# Side-chain swaps in a nanobody against a bacterial growth inhibitor

The target is a growth inhibitor from the Terrabacteria group.

Target sequence: MMISSKPSIGDIWLAWVEFADHPNVGKVRPVVVIDVQNDTCTVVAAKITSKNLEVDSSGKCIPILDWATYGLRRPSYIRLDQKLELSFEKLLRDAPIGRLSRIYLDVISDALNNL

Starting nanobody, numbered sequentially along the chain: QVQLVESGGGLVQAGGSLRLSCAASGLISLIVIMAWFRRAPGKEREFVAAIIWRMGITNYADSVKGRFTISRDHAKNTVSLQMNSLRPEDTAVYYCAATPYFMIDSDFEEDDFDYWGQGTRVTVSA

Every structure and binding effect here is computed, not measured.

## Step 1

Suppose Ile57→Trp + Ile104→Gln were introduced into the binder. What would happen to its predicted binding?

Result: It would probably weaken. In the parent (the best design so far), Ile57 in CDR2 rests on target Trp16, while Ile104 in CDR3 lies against target Lys27 and Val28. The variant cannot be placed reliably, and neither swap can be blamed alone. The parent stays unless a step improves on it.

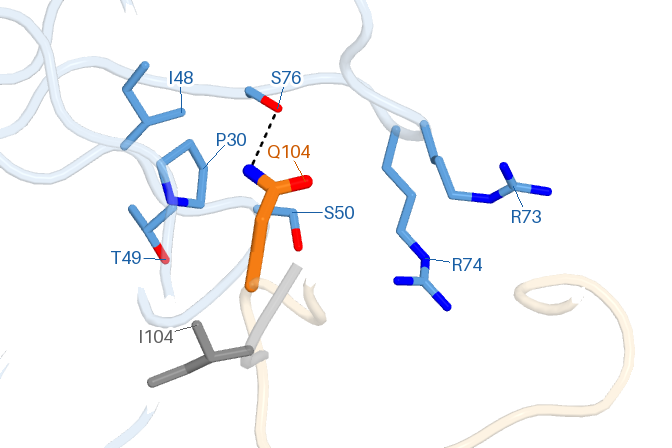
Ile104→Gln near target Thr49, Ser50 and Arg74, with the old side chain gray, the new one orange and target residues blue. Here and below, any dashes link polar atoms that lie close in one sampled model; some don't hold up in repeat predictions, and the text doesn't count them.

## Step 2

Say we engineered Arg54→Tyr into the binder. Gain, loss, or no real change in predicted binding?

Result: Loss. Arg54 in CDR2 forms a salt bridge with target Asp94 and hydrogen-bonds to the backbone of target Met2. The variant's position is uncertain, but losing the positive charge is a plausible cause.

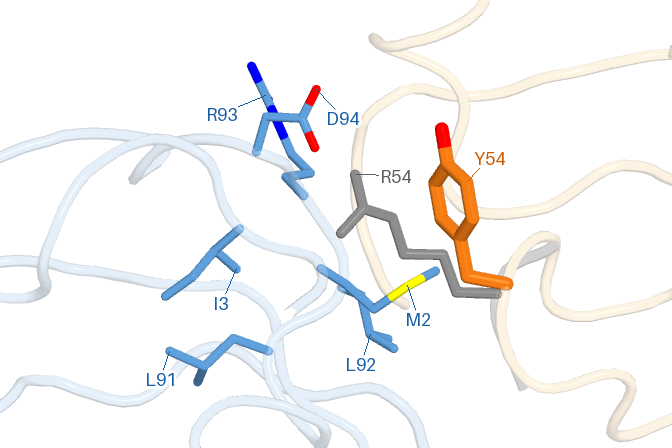
Arg54→Tyr, overlaid on the parent's pose, near target Met2, Arg93 and Asp94.

## Step 3

Is the Asp112→Gln + Asp114→Trp variant predicted to weaken or strengthen association with the target?

Result: Weaken it. These CDR3 aspartates pair with target Arg74 and Arg73, respectively. No dependable structure emerges, though neutral replacements presumably suit this basic patch less well.

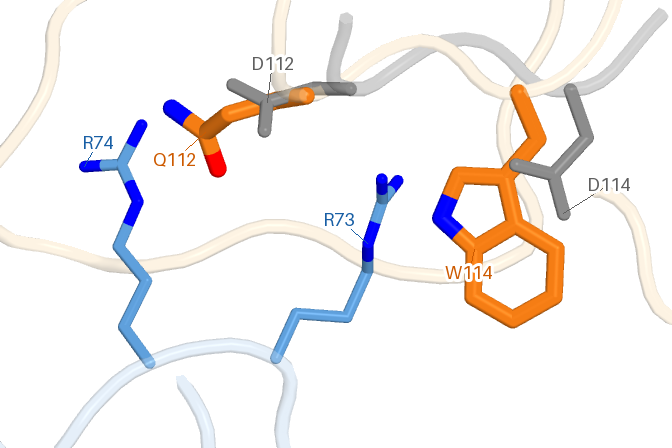
Asp112→Gln + Asp114→Trp with target Arg73 and Arg74.

## Step 4

Suppose the binder carried Ser29→Lys. What would happen to its modelled binding?

Result: It would probably weaken. Ser29 in CDR1 only grazes target Asp94. Lysine could in principle pair with that acid, yet the variant finds no convincing placement. There may be too little room for a long side chain.

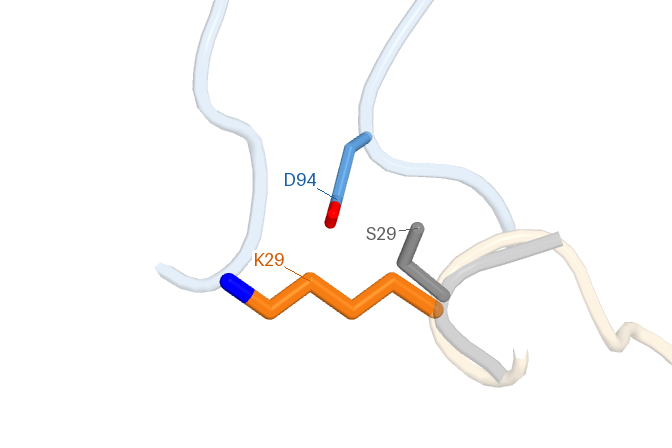
Ser29→Lys, overlaid on the parent's pose, beside target Asp94.

## Step 5

Say we made Tyr101→Phe + Asp112→Asn. Gain, loss, or no real change in computed binding?

Result: Loss. In CDR3, Tyr101 nestles among target Leu14, Leu72, Arg73 and Ile97, hydrogen-bonding to that arginine's backbone, while binder Asp112 pairs with target Arg74. The swaps remove a hydroxyl and a charge. Either could matter, and the new contacts are uncertain.

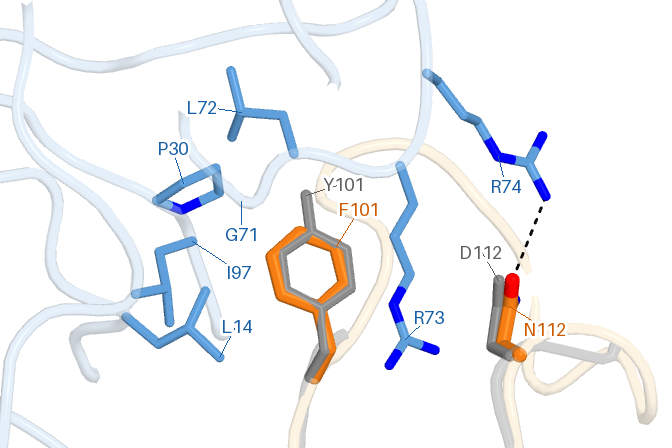
Tyr101→Phe + Asp112→Asn near target Leu72, Arg73 and Arg74.

## Step 6

Does Val32→His weaken or strengthen the predicted association?

Result: Weakens it. Val32 in CDR1 sits against target Leu14, Leu92 and Arg93. A larger, more polar ring probably fits this mostly greasy spot poorly, although no trustworthy model shows how.

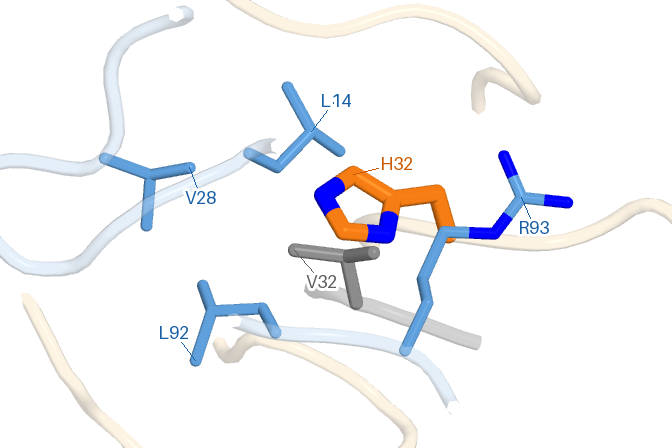
Val32→His among target Leu14, Val28, Leu92 and Arg93.

## Step 7

Suppose Ile104→Asp were introduced. What would happen to predicted binding?

Result: It would likely improve greatly. Binder Asp104 keeps isoleucine's contacts with target Lys27 and Val28, including the backbone hydrogen bond to Val28, and adds a salt bridge to Lys27. That charge pairing probably explains the gain, even as binder Asp105 stops packing against target Ser50. This variant becomes the parent.

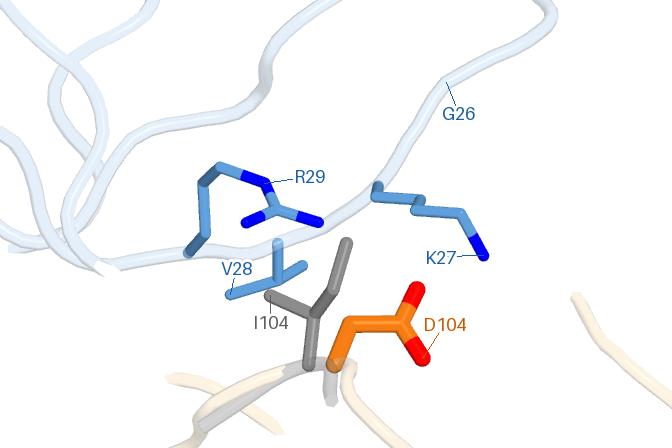
Ile104→Asp beside target Lys27, Val28 and Arg29.

## Step 8

Say we built Met103→Ile + Asp104→Ser into the binder. Gain, loss, or no real change in expected binding?

Result: Loss. The parent's Met103 in CDR3 touches target Pro30, Thr49 and Ser50, and its Asp104 pairs with target Lys27. Neither replacement holds a lasting contact. A new salt bridge from binder Asp105 to target Lys51 apparently fails to compensate.

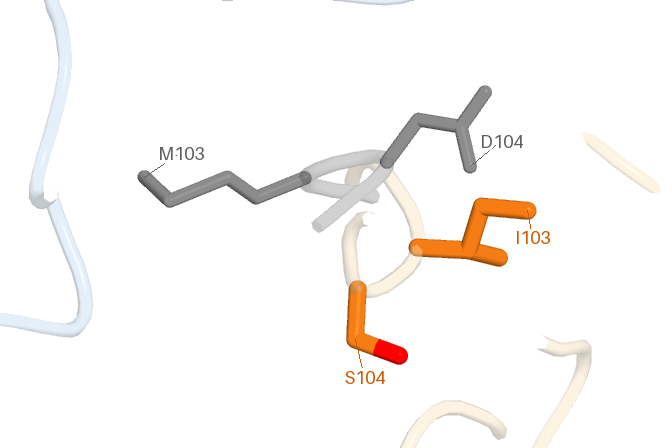
Met103→Ile + Asp104→Ser, with the parent overlaid on the variant's pose.

## Step 9

Does Met103→Val weaken or strengthen the modelled association?

Result: It does neither, so the parent stays. Valine gives up methionine's contacts, and binder Asp104 loses its backbone hydrogen bond to target Val28. Meanwhile, binder Ser29 and Leu30 engage target Asp94 and Arg93, respectively, which may offset the losses.

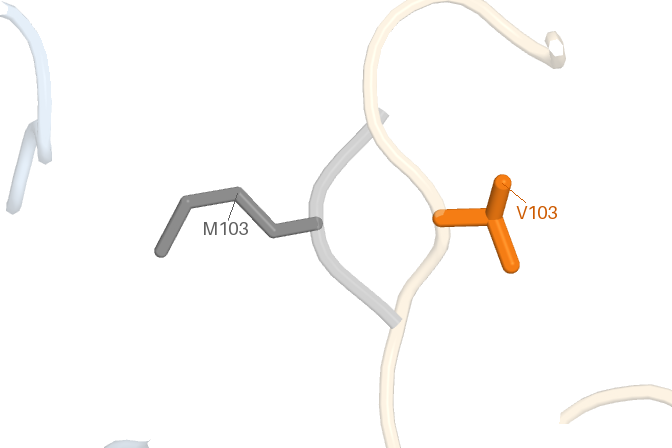
Met103→Val, with the parent superimposed on the variant's pose.

## Step 10

Suppose the binder received Ser29→Gly + Met55→Ile. What would happen to its computed binding?

Result: It would likely improve. Binder Gly29 makes a backbone hydrogen bond with target Asp94, which serine only brushes, and Ile55 in CDR2 covers target Trp16 and Leu92 as methionine does. Binder Leu30 and Val32 pick up target Arg93 and Leu14, respectively, although binder Asp104 loses its salt bridge to target Lys27. Glycine may let CDR1 settle closer, but the swaps are not tested separately. Both are carried forward.

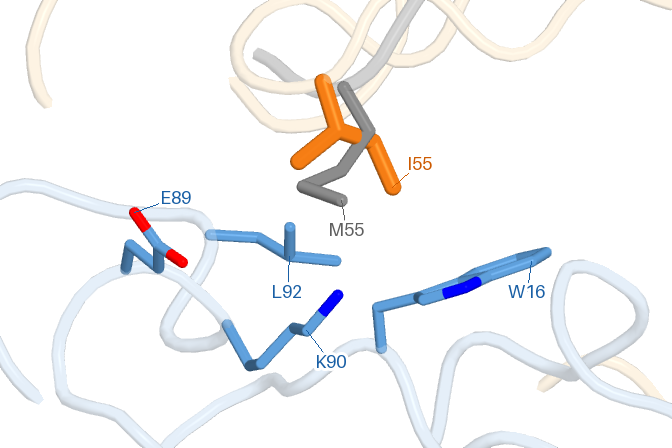
Met55→Ile near target Trp16 and Leu92.

## Step 11

Say we engineered in Ile52→Val + Asp114→Glu. Gain, loss, or no real change in predicted binding?

Result: Loss. Ile52 in CDR2 reaches target Trp16, Val28 and Leu92, whereas the shorter valine misses Trp16. Binder Glu114 preserves the salt bridge to target Arg73. Lost packing therefore seems the likelier cause, though the longer acid could contribute.

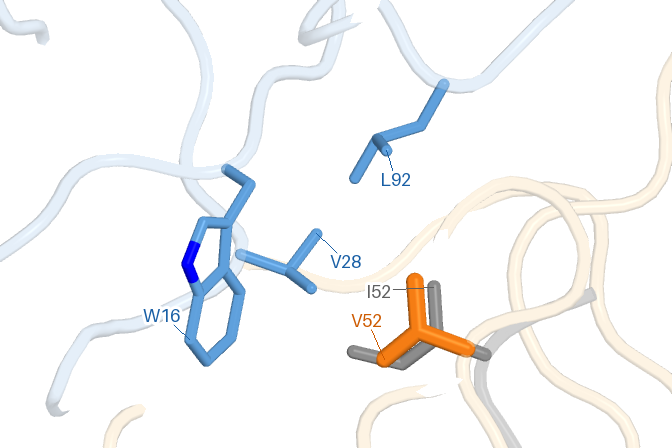
Ile52→Val with target Trp16, Val28 and Leu92.

## Step 12

Does Phe102→Asn + Asp114→Asn weaken or strengthen the computed association?

Result: Weakens it sharply. Binder Asn114 loses aspartate's salt bridge to target Arg73. In CDR3, Asn102 still touches target Val28 and adds Leu14, but binder Val32 and Tyr101 both lose that leucine, and Tyr101 also leaves target Leu72. Lost charge and disturbed hydrophobic packing may both contribute.

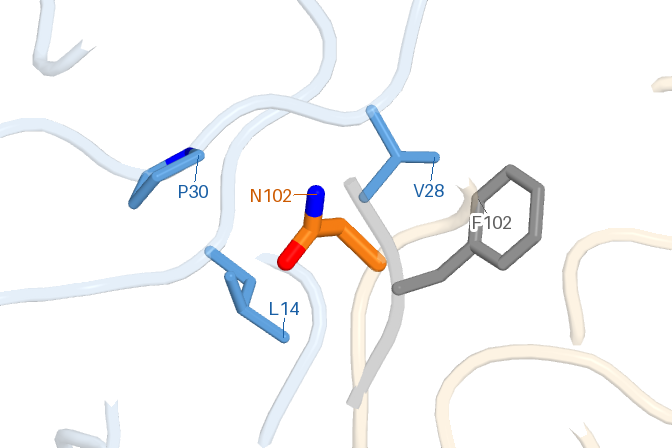
Phe102→Asn near target Leu14, Val28 and Pro30.

## Step 13

Suppose Tyr101→Trp were introduced. What would happen to modelled binding?

Result: Probably little change at all, and the parent keeps tyrosine. Tryptophan stays against target Arg73 but gives up Leu14, Leu72 and Ile97. New packing of binder Met103 against target Arg74, and of binder Asp104 against target Val28, may make up the difference.

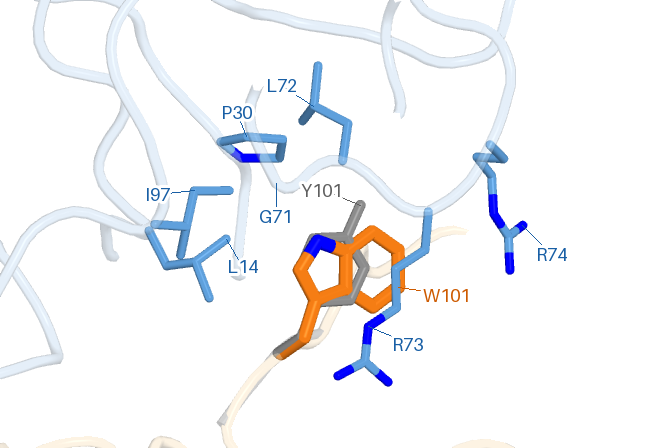
Tyr101→Trp with target Leu14, Leu72, Arg73 and Ile97.

## Step 14

Say we made Leu30→Ala + Tyr101→Lys. Gain, loss, or no real change in expected binding?

Result: A large loss. The parent's Leu30 in CDR1 leans on target Arg93, and its Tyr101 occupies a largely hydrophobic site beside target Arg73. Lysine there could be repelled, and alanine offers less surface than leucine, but the modelled complex is too uncertain to confirm either idea.

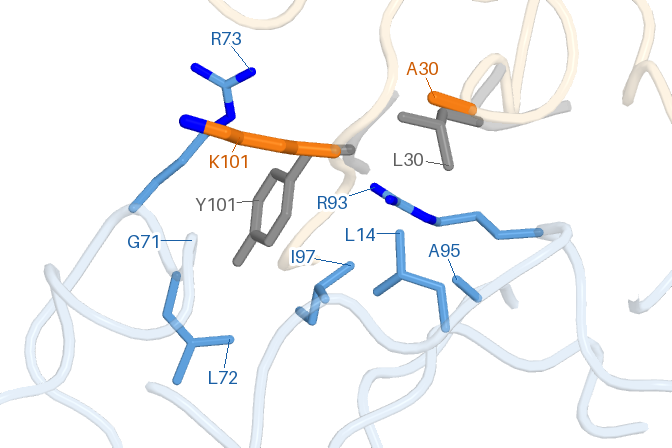
Leu30→Ala + Tyr101→Lys with target Leu72, Arg73, Arg93 and Ile97.

## Step 15

Does Arg54→Met + Tyr101→Gln weaken or strengthen the predicted association?

Result: Weakens it greatly. The parent's Arg54 pairs with target Asp94 and hydrogen-bonds to the backbones of target Leu91 and Arg93. Methionine's side chain can do neither, and glutamine lacks the ring that binder Tyr101 sets against target Leu72 and Ile97. With no reliable placement, either or both could be responsible.

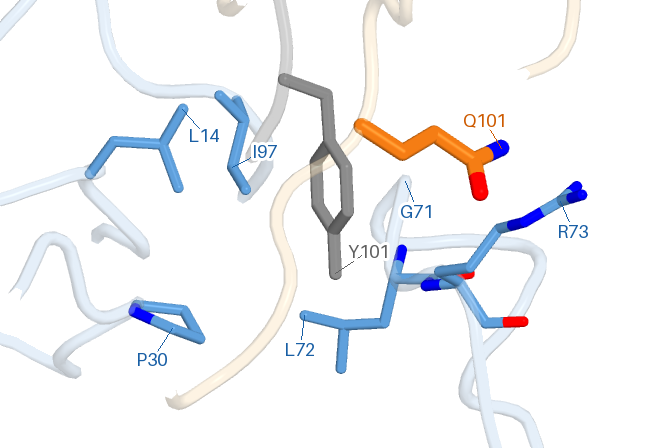
Tyr101→Gln near target Leu14, Leu72, Arg73 and Ile97.

## Step 16

Suppose the binder carried Met103→Asp. What would happen to its predicted binding?

Result: It would likely improve. Binder Asp103 keeps contact with target Pro30 and trades target Thr49 and Ser50 for a salt bridge with Arg74, which plausibly drives the gain. Binder Phe102 and Asp104 also gain contacts with target Lys27, while binder Tyr101 loses target Leu14. This variant becomes the parent.

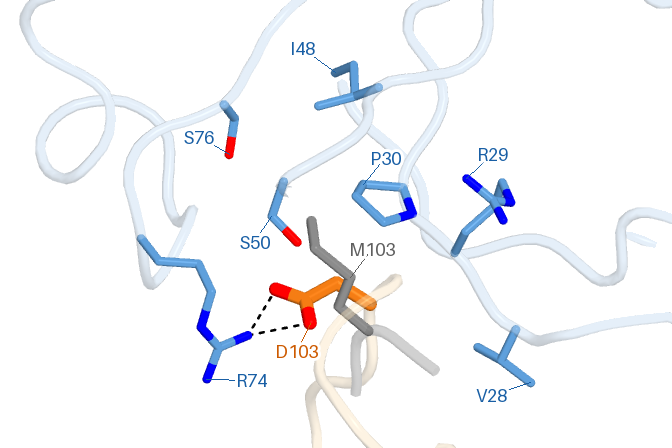
Met103→Asp near target Pro30, Ser50 and Arg74.

## Step 17

Say we engineered Leu30→Trp into the binder. Gain, loss, or no real change in computed binding?

Result: No real change, so leucine stays. Binder Trp30 keeps the contact with target Arg93 and also reaches target Ala95, but the extra surface appears to add little.

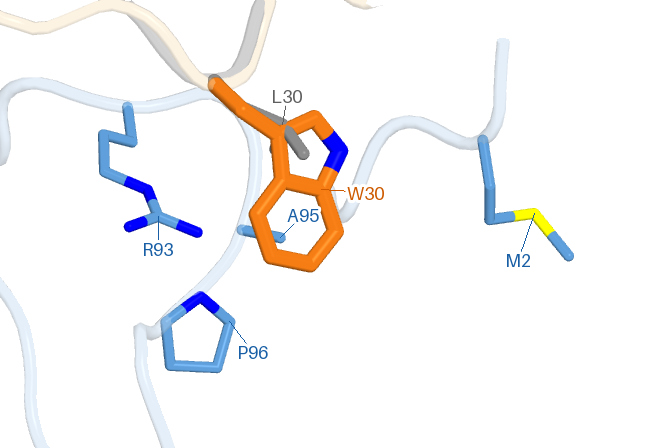
Leu30→Trp beside target Arg93 and Ala95.

## What this target wants from a binder

The best design comes from step 16 and carries Ser29→Gly + Met55→Ile + Met103→Asp + Ile104→Asp. It is predicted to bind far better than the start.

Final sequence: QVQLVESGGGLVQAGGSLRLSCAASGLIGLIVIMAWFRRAPGKEREFVAAIIWRIGITNYADSVKGRFTISRDHAKNTVSLQMNSLRPEDTAVYYCAATPYFDDDSDFEEDDFDYWGQGTRVTVSA

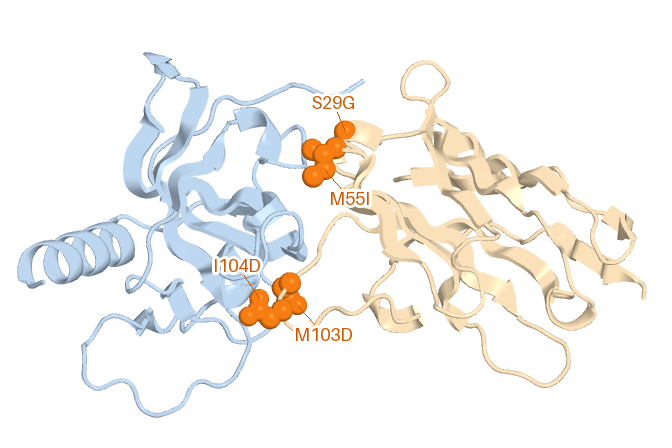
The whole final complex, with the target pale blue, the binder pale orange and side chains that differ from the start as orange spheres.

The predictions favor an acidic CDR3 facing the target's basic residues. In the final model, binder Asp103 pairs with target Arg74, Asp104 with target Arg29, Asp105 with target Lys51 and Arg74, and Asp114 with target Arg73. Positive charge is favored at binder position 54, opposite target Asp94.

They also favor hydrophobic side chains at binder positions 32, 52, 55, 57 and 102, covering target Leu14, Trp16, Val28 and Leu92. Tyrosine or tryptophan suits binder position 101. In CDR1, glycine fits position 29, where the backbone meets the target, and leucine suffices at 30.

The predictions argue against lysine at binder position 29, histidine at 32 and tyrosine at 54. On the less direct evidence of paired swaps, they also discourage neutralizing the CDR3 acids, shortening Ile52, and removing the aromatic rings at 101 and 102.